The binding site on this bacterial DUF3224 domain-containing protein posed a problem of mixed chemistry. Its strands and loops set methionines and aromatic rings among acidic and basic side chains, so a binder had to cover greasy surface without stranding the charges nearby.

The target sequence: MMTRKSAFKITHWEEQDNEQWAGGKLTRTLATKEFTGELEGTAALEAIMLRLPGDDGVMSYVGVERIQCAIDGREGTFILTHHAEARRDERQATWKILPGSGTGGLTGIHGSGSITPDHDFILTYAFDEQ

The starting binder, a 118-residue nanobody: QVQLVESGGGLVQPGGSLRLSCAASGFTFDDYFMNWYRQVPGQGLEWVTSISLKGNANYADSVKGRFTVSRDNPKSTVSLQMNSLKPEDTGVYYCMAMEIESLKYRHWGQGTQVTVSS

Co-folded model of the target and the binder:
């Protein structure tokens, strides 16, 4: 597995409140990103955010992110799937490269992503053996 | 260096108003979900309000209709307008920034005291 680091910034952020009921609030989120560093490129994320009612601030989201990039001399696209949960005292986030989603020079890519405390994107990846 | 600095607290009579401000530096403010929490004497930390990157706000039931949160991304500030203040609003108010995608990393301010008393 190889690990690569990039800075990123959200370049567009759009929210649409699609549903609210007694059990919570769902918000559709569309975002675009720009990456600079060891991975250079752009991304588009489509996510559904959930906020539960009450004062404890429970949030969760799932999302699908298409990344178009150059990394290690290879160019192409892949899908990163997102799942994150936050409670007052507990937080987790999982970003996985969807197997089979790689195109072009990124065909066969698999692995995972994360965000550091300094707001950097980390990709840990390898390629399938042929 | 990451910093969040709250200001605008003070002593006010019941029914009065205060405006808190939180100035941010050392991180990409525009990519963070912004929050206000308060520490009420003898109780734990209580969530007050949150505001998304686009400015969509959510409020605790105890403050809804009386408090208004806003953000100014060019100035890297978040503000809390508090109207119709009650003695039970007394506490130390903290600004908190949360990285929106991981929901994991948080930056906290030092707090500003709000006292609602005759």
């Amino acid at each position: 597995m190889m690990t690569r680091k990039s800075a990123f910034k959200i370049t567009h952020w759009e929210e649409q409140d699609n549903e609210q009921w007694a059990g919570g609030k769902l918000t559709r989120t569309l975002a675009t990103k720009e990456f600079t560093g060891e991975l250079e490129g752009t991304a588009a994320l489509e996510a559904i955010m959930l906020r539960l009612p009450g004062d404890d601030g429970v949030m969760s989201y799932v999302g699908v992110e298409r990344i178009q990039c150059a990394i290690d001399g290879r160019e192409g696209t892949f899908i990163l799937t997102h799942h994150a949960e936050a409670r007052r005292d507990e937080r987790q986030a999982t970003w996985k490269i969807l197997p089979g989603s790689g195109t072009g020079g990124l065909t066969g890519i698999h692995g995972s992503g994360s965000i550091t405390p300094d707001h950097d994107f980390i990709l840990t990846y390898a390629f399938d053996e042929q | 260096q990451v910093q969040l600095v709250e200001s605008g607290g003070g002593l006010v009579q019941p029914g009065g108003s205060l405006r808190l401000s939180c100035a941010a530096s050392g991180f990409t403010f525009d990519d963070y979900f912004m929050n206000w929490y308060r520490q009420v004497p003898g109780q734990g930390l209580e969530w007050v309000t949150s505001i998304s990157l686009k400015g969509n706000a959510n409020y605790a039931d105890s403050v809804k209709g009386r408090f208004t949160v806003s953000r100014d991304n060019p100035k890297s500030t978040v503000s809390l307008q508090m109207n119709s203040l009650k003695p039970e609003d007394t506490g130390v108010y903290y600004c908190m920034a949360m990285e929106i995608e991981s929901l994991k990393y948080r930056h906290w301010g030092q707090g500003t005291q709000v006292t609602v008393s005759s």

Every structure and change in binding described here was computed, not measured. Each step modified the best design so far, the incumbent. Numbering runs sequentially along each chain and follows no antibody scheme.

## Step 1: S52R

Introduced into the binder's CDR2, S52R was a predicted setback for binding. Serine had hydrogen-bonded to target E15, while the arginine variant could not be placed reliably. Despite its complementary charge, arginine may have been too large.

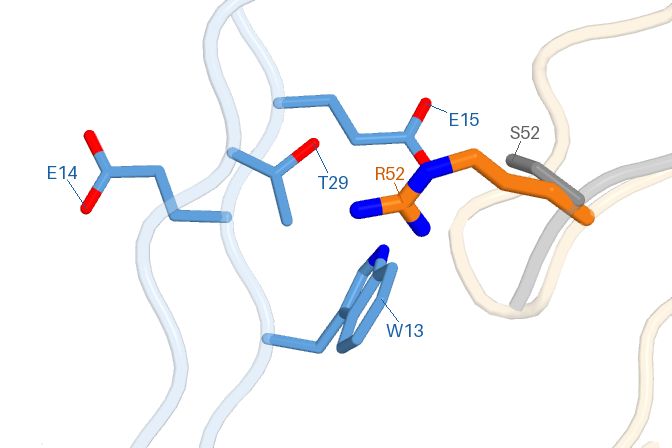
S52R overlaid on the earlier pose near target W13 and E15, with the old side chain gray, the new one orange and target residues blue. Each close-up shows one of several predicted models, with close polar atoms joined by dashes; only those that persist from model to model count as bonds in the text.

## Step 2: R106F

After R106F in CDR3, the nanobody was predicted to bind more loosely. Arginine had rested against target R91 despite their shared positive charge. Phenylalanine removed that repulsion, but left no trustworthy pose to explain the loss.

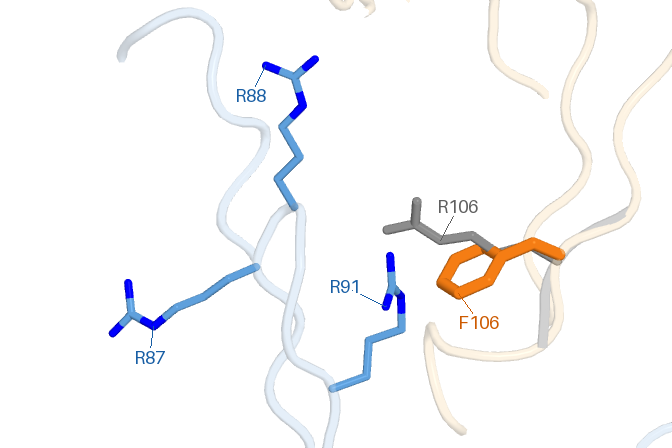
R106F overlaid on the earlier pose near target R87, R88 and R91.

## Step 3: L103N

As a result of L103N in CDR3, predicted affinity decreased. Leucine had nestled against target M59, Y61, A84, E85 and A86. The variant's placement was uncertain, but a polar amide probably suited this largely nonpolar patch poorly.

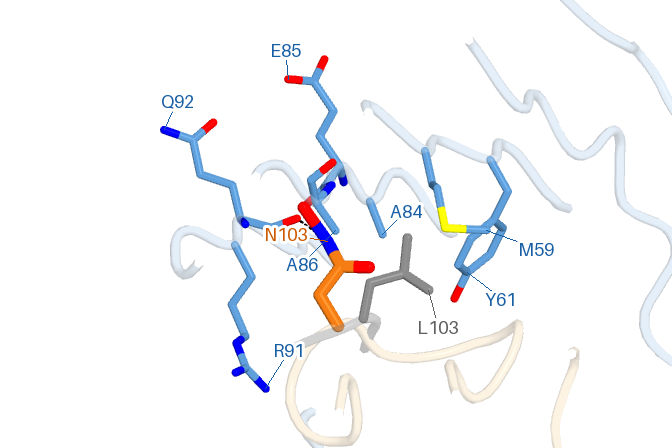
L103N among target M59, Y61, A84 and A86.

## Step 4: S50D

Under S50D in CDR2, the modelled interface became stronger. Serine had only grazed target R51, whereas aspartate formed a salt bridge with it, apparently putting a nearby charge to use. This design became the incumbent.

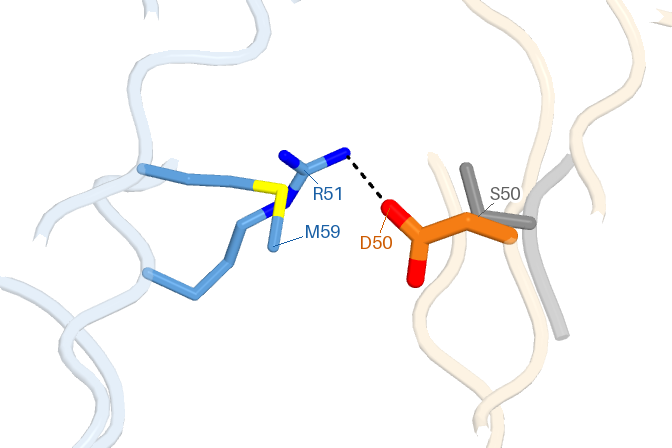
S50D beside target R51 and M59.

## Step 5: R106N

Predicted binding after R106N was tentatively unchanged. In the incumbent, this CDR3 arginine had no steady partner, and asparagine merely brushed target R91. Elsewhere, binder L45 gained a backbone hydrogen bond to target R88, while binder D31 lost its bond to target I10. The mutation was not kept.

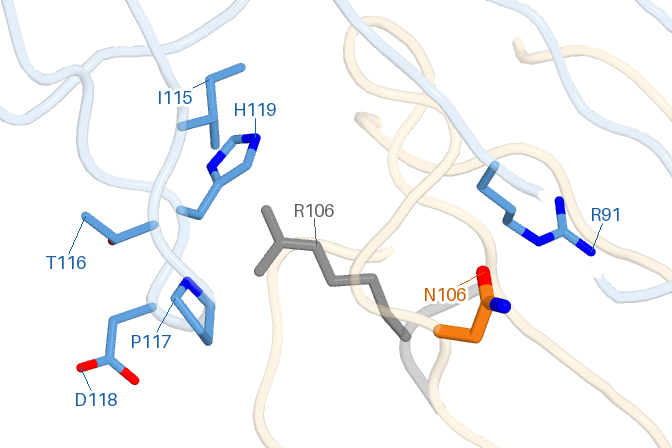
R106N near target R91, I115 and P117.

## Step 6: D31S, N58Y and R106Y

Introduced together, D31S, N58Y and R106Y were a predicted improvement for binding. In CDR1, S31 gave up aspartate's hydrogen bonds to target H119 and the I10 backbone. In CDR2, Y58 traded a hydrogen bond to target K25 for packing against K25 and R51, whose long, cationic side chains suit an aromatic neighbour. Position 106 still lacked a steady partner. All three were carried forward, though none could be credited alone.

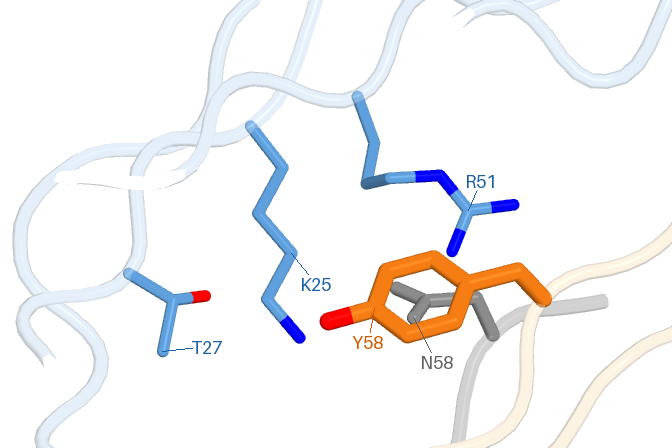
N58Y beside target K25, T27 and R51.

## Step 7: N56S

After N56S in CDR2, the nanobody was expected to bind more loosely, and asparagine stayed. Both side chains hydrogen-bonded to target E15, so the contacts did not explain the difference.

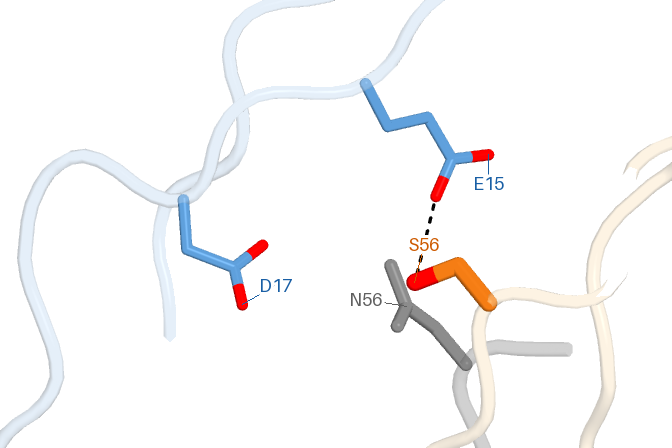
N56S near target E15 and D17.

## Step 8: Y105W

As a result of Y105W in CDR3, computed affinity fell. Tryptophan lay against target I115, T116 and P117 and hydrogen-bonded to the I115 backbone, where the incumbent's tyrosine had no steady contact. These apparent gains left the loss unexplained, and tyrosine was retained.

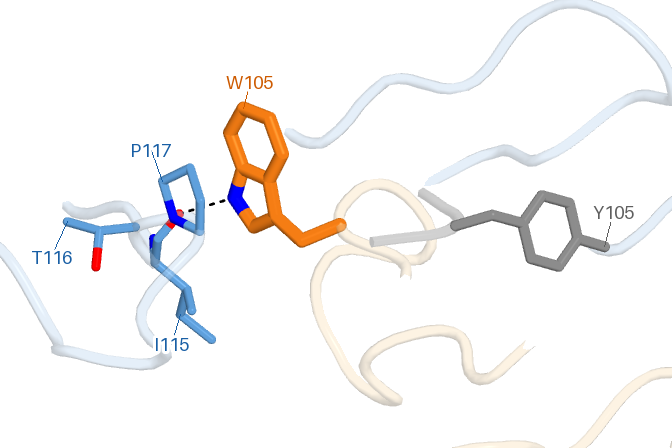
Y105W near target I115, T116 and P117, with the old binder overlaid on the new pose.

## Step 9: K54G

Under K54G in CDR2, the predicted interface grew stronger. Lysine had leaned on target W13 and E15, which glycine hardly reached. Binder T28 and S31 gained contacts with target H119, while binder W47 and M98 lost some packing. Removing the side chain may have let the nanobody settle differently. G54 joined the incumbent.

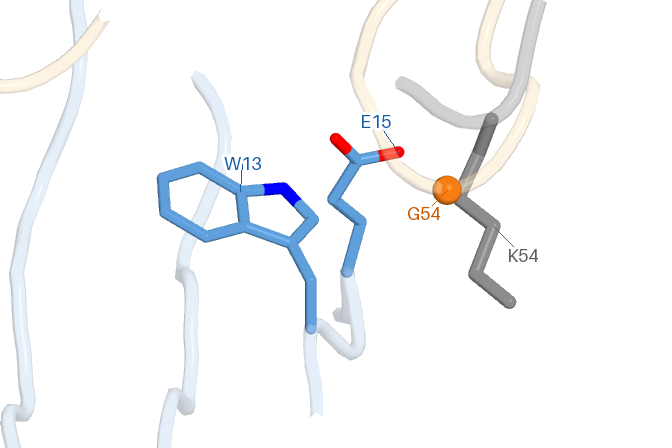
K54G beside target W13 and E15.

## Step 10: S102N

Predicted binding after S102N in CDR3 was, tentatively, much reduced. Serine had sat against target W95, while asparagine only skimmed it and its neighbours, and binder E101 lost its packing on target I115. The space may have been too tight for the larger amide, which was discarded.

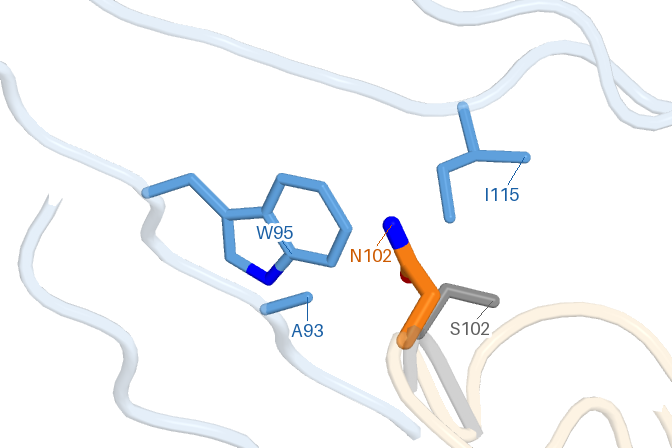
S102N among target A93, W95 and I115.

## Step 11: Y106F

Introduced into the incumbent, Y106F was a setback for predicted binding. Both rings rested against target R91, so packing did not distinguish them. With phenylalanine also losing to arginine earlier, and asparagine neutral, the position seemed to prefer a polar group. Tyrosine stayed.

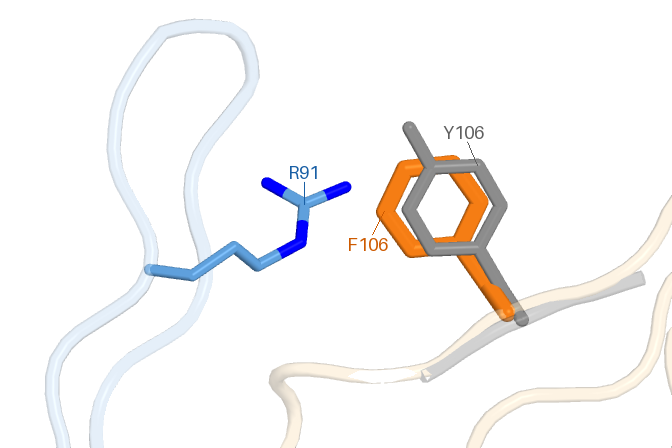
Y106F beside target R91.

## Step 12: N56Y, Y58G and E99Q

After N56Y, Y58G and E99Q, the nanobody was predicted to bind far more loosely. Binder Y56 replaced hydrogen bonds to target E15 and N18 with packing, and G58 surrendered the ring that had covered target Q20, K25, R51 and P53. In CDR3, Q99 gained a hydrogen bond to the backbone of target T116. The CDR2 losses plausibly outweighed that gain, but the effects could not be separated. None was kept.

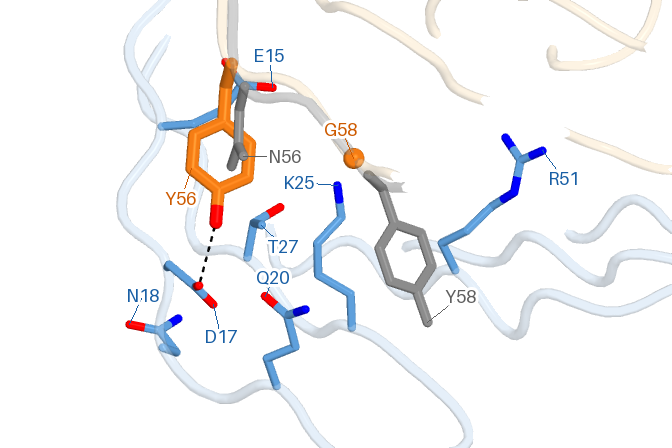
N56Y and Y58G near target E15, N18, Q20, K25 and R51.

## Step 13: F33M

As a result of F33M in CDR1, predicted affinity increased. Both residues packed against target M59, but flexible methionine may have fitted better than a rigid ring. Elsewhere, binder Y106 gained a hydrogen bond to target D89. This variant became the incumbent.

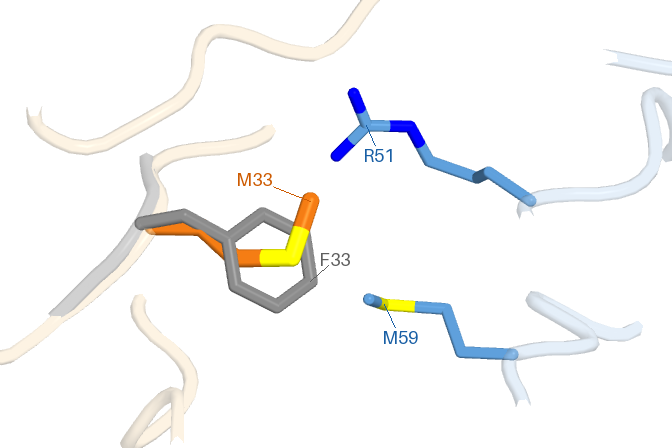
F33M beside target R51 and M59.

## Step 14: E101D

Under E101D in CDR3, the modelled interface became far weaker. Aspartate preserved the salt bridge to target K33, the backbone hydrogen bond to Y61 and the packing against W95 and I115, and even escaped the like charge of target E65. Those contacts did not explain the loss, although the shorter reach may have strained the fit. Glutamate stayed.

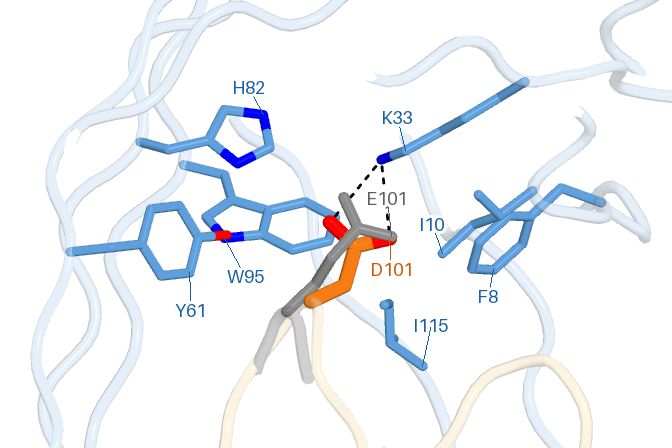
E101D among target K33, Y61, W95 and I115.

## Step 15: L103D

Binding after L103D was tentatively predicted to drop sharply. Aspartate kept the backbone hydrogen bond to target R91 and contact with A86, but lost leucine's packing against M59, A84 and E85. Like L103N, this suggested a need for a hydrophobic side chain, and leucine remained.

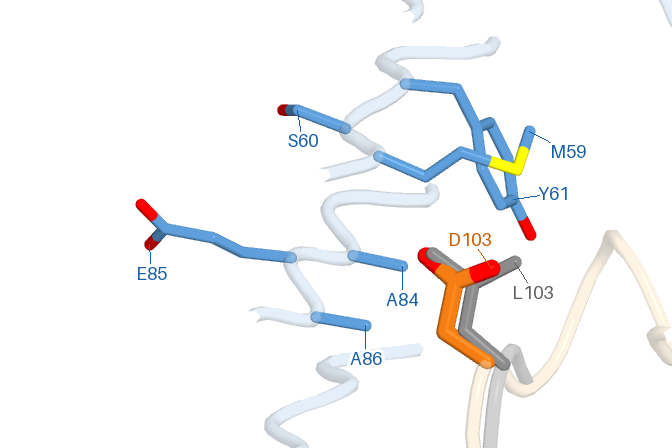
L103D among target M59, A84, E85 and A86.

## Step 16: L53F, G54R and Y105L

Introduced together, L53F, G54R and Y105L were a large predicted setback. Binder F53 met target W13 as leucine had, and R54 added a hydrogen bond to that residue's backbone. Binder Y105 had by now regained target I115, T116 and P117, but L105 lay against target R91 instead. The whole pose shifted, no single mutation could be blamed, and the incumbent stood.

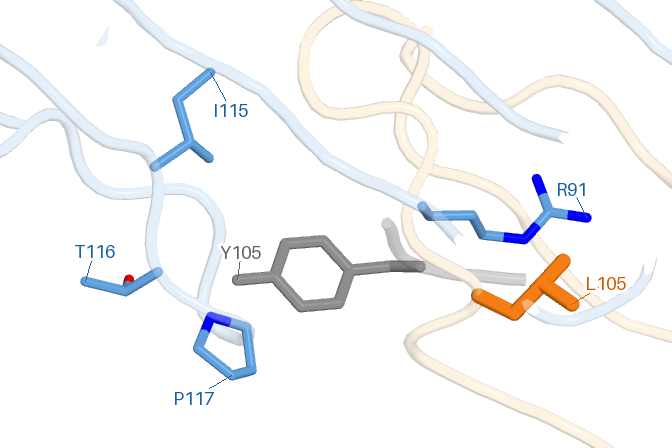
Y105L near target R91, I115, T116 and P117.

## The resulting design

The best design came from step 13 and carried D31S, F33M, S50D, K54G, N58Y and R106Y. It was predicted to bind far better than the starting nanobody, with a confidently modelled interface.

Its sequence: QVQLVESGGGLVQPGGSLRLSCAASGFTFDSYMMNWYRQVPGQGLEWVTDISLGGNAYYADSVKGRFTVSRDNPKSTVSLQMNSLKPEDTGVYYCMAMEIESLKYYHWGQGTQVTVSS

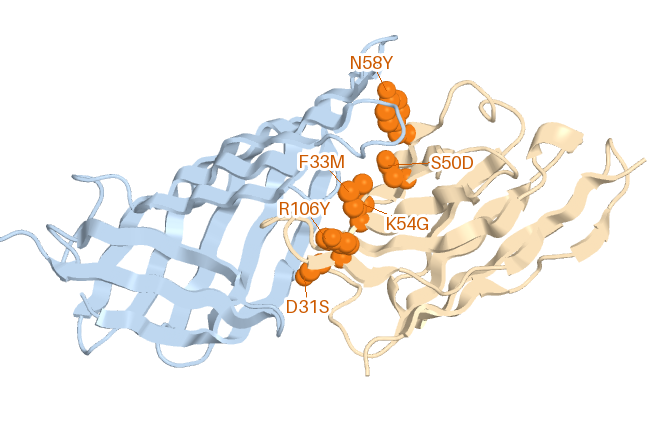
The final complex, with the target pale blue, the binder pale orange and side chains that differ from the start as orange spheres.

In CDR3, the predictions favored a full-length glutamate at 101 facing target K33, a small serine at 102 near target W95, and a hydrophobic leucine at 103 against target M59 and A84. Tyrosine suited 105, along target I115 to P117, and a side chain with a polar group suited 106, near target R91.

In the other loops, they favored an acid at 50 to pair with target R51, methionine at 33 against target M59, and glycine at 54. Binder S52 and N56 supplied hydrogen bonds around target E15, N18 and K25. Tyrosine at 58 covered target K25 and R51, though its benefit was never isolated.

The predictions argued against polar replacements at 103, a shorter acid at 101, extra bulk at 52, 102 or 105, serine at 56 and phenylalanine at 106. On this target, even conservative swaps that preserved a residue's contacts could cost predicted affinity.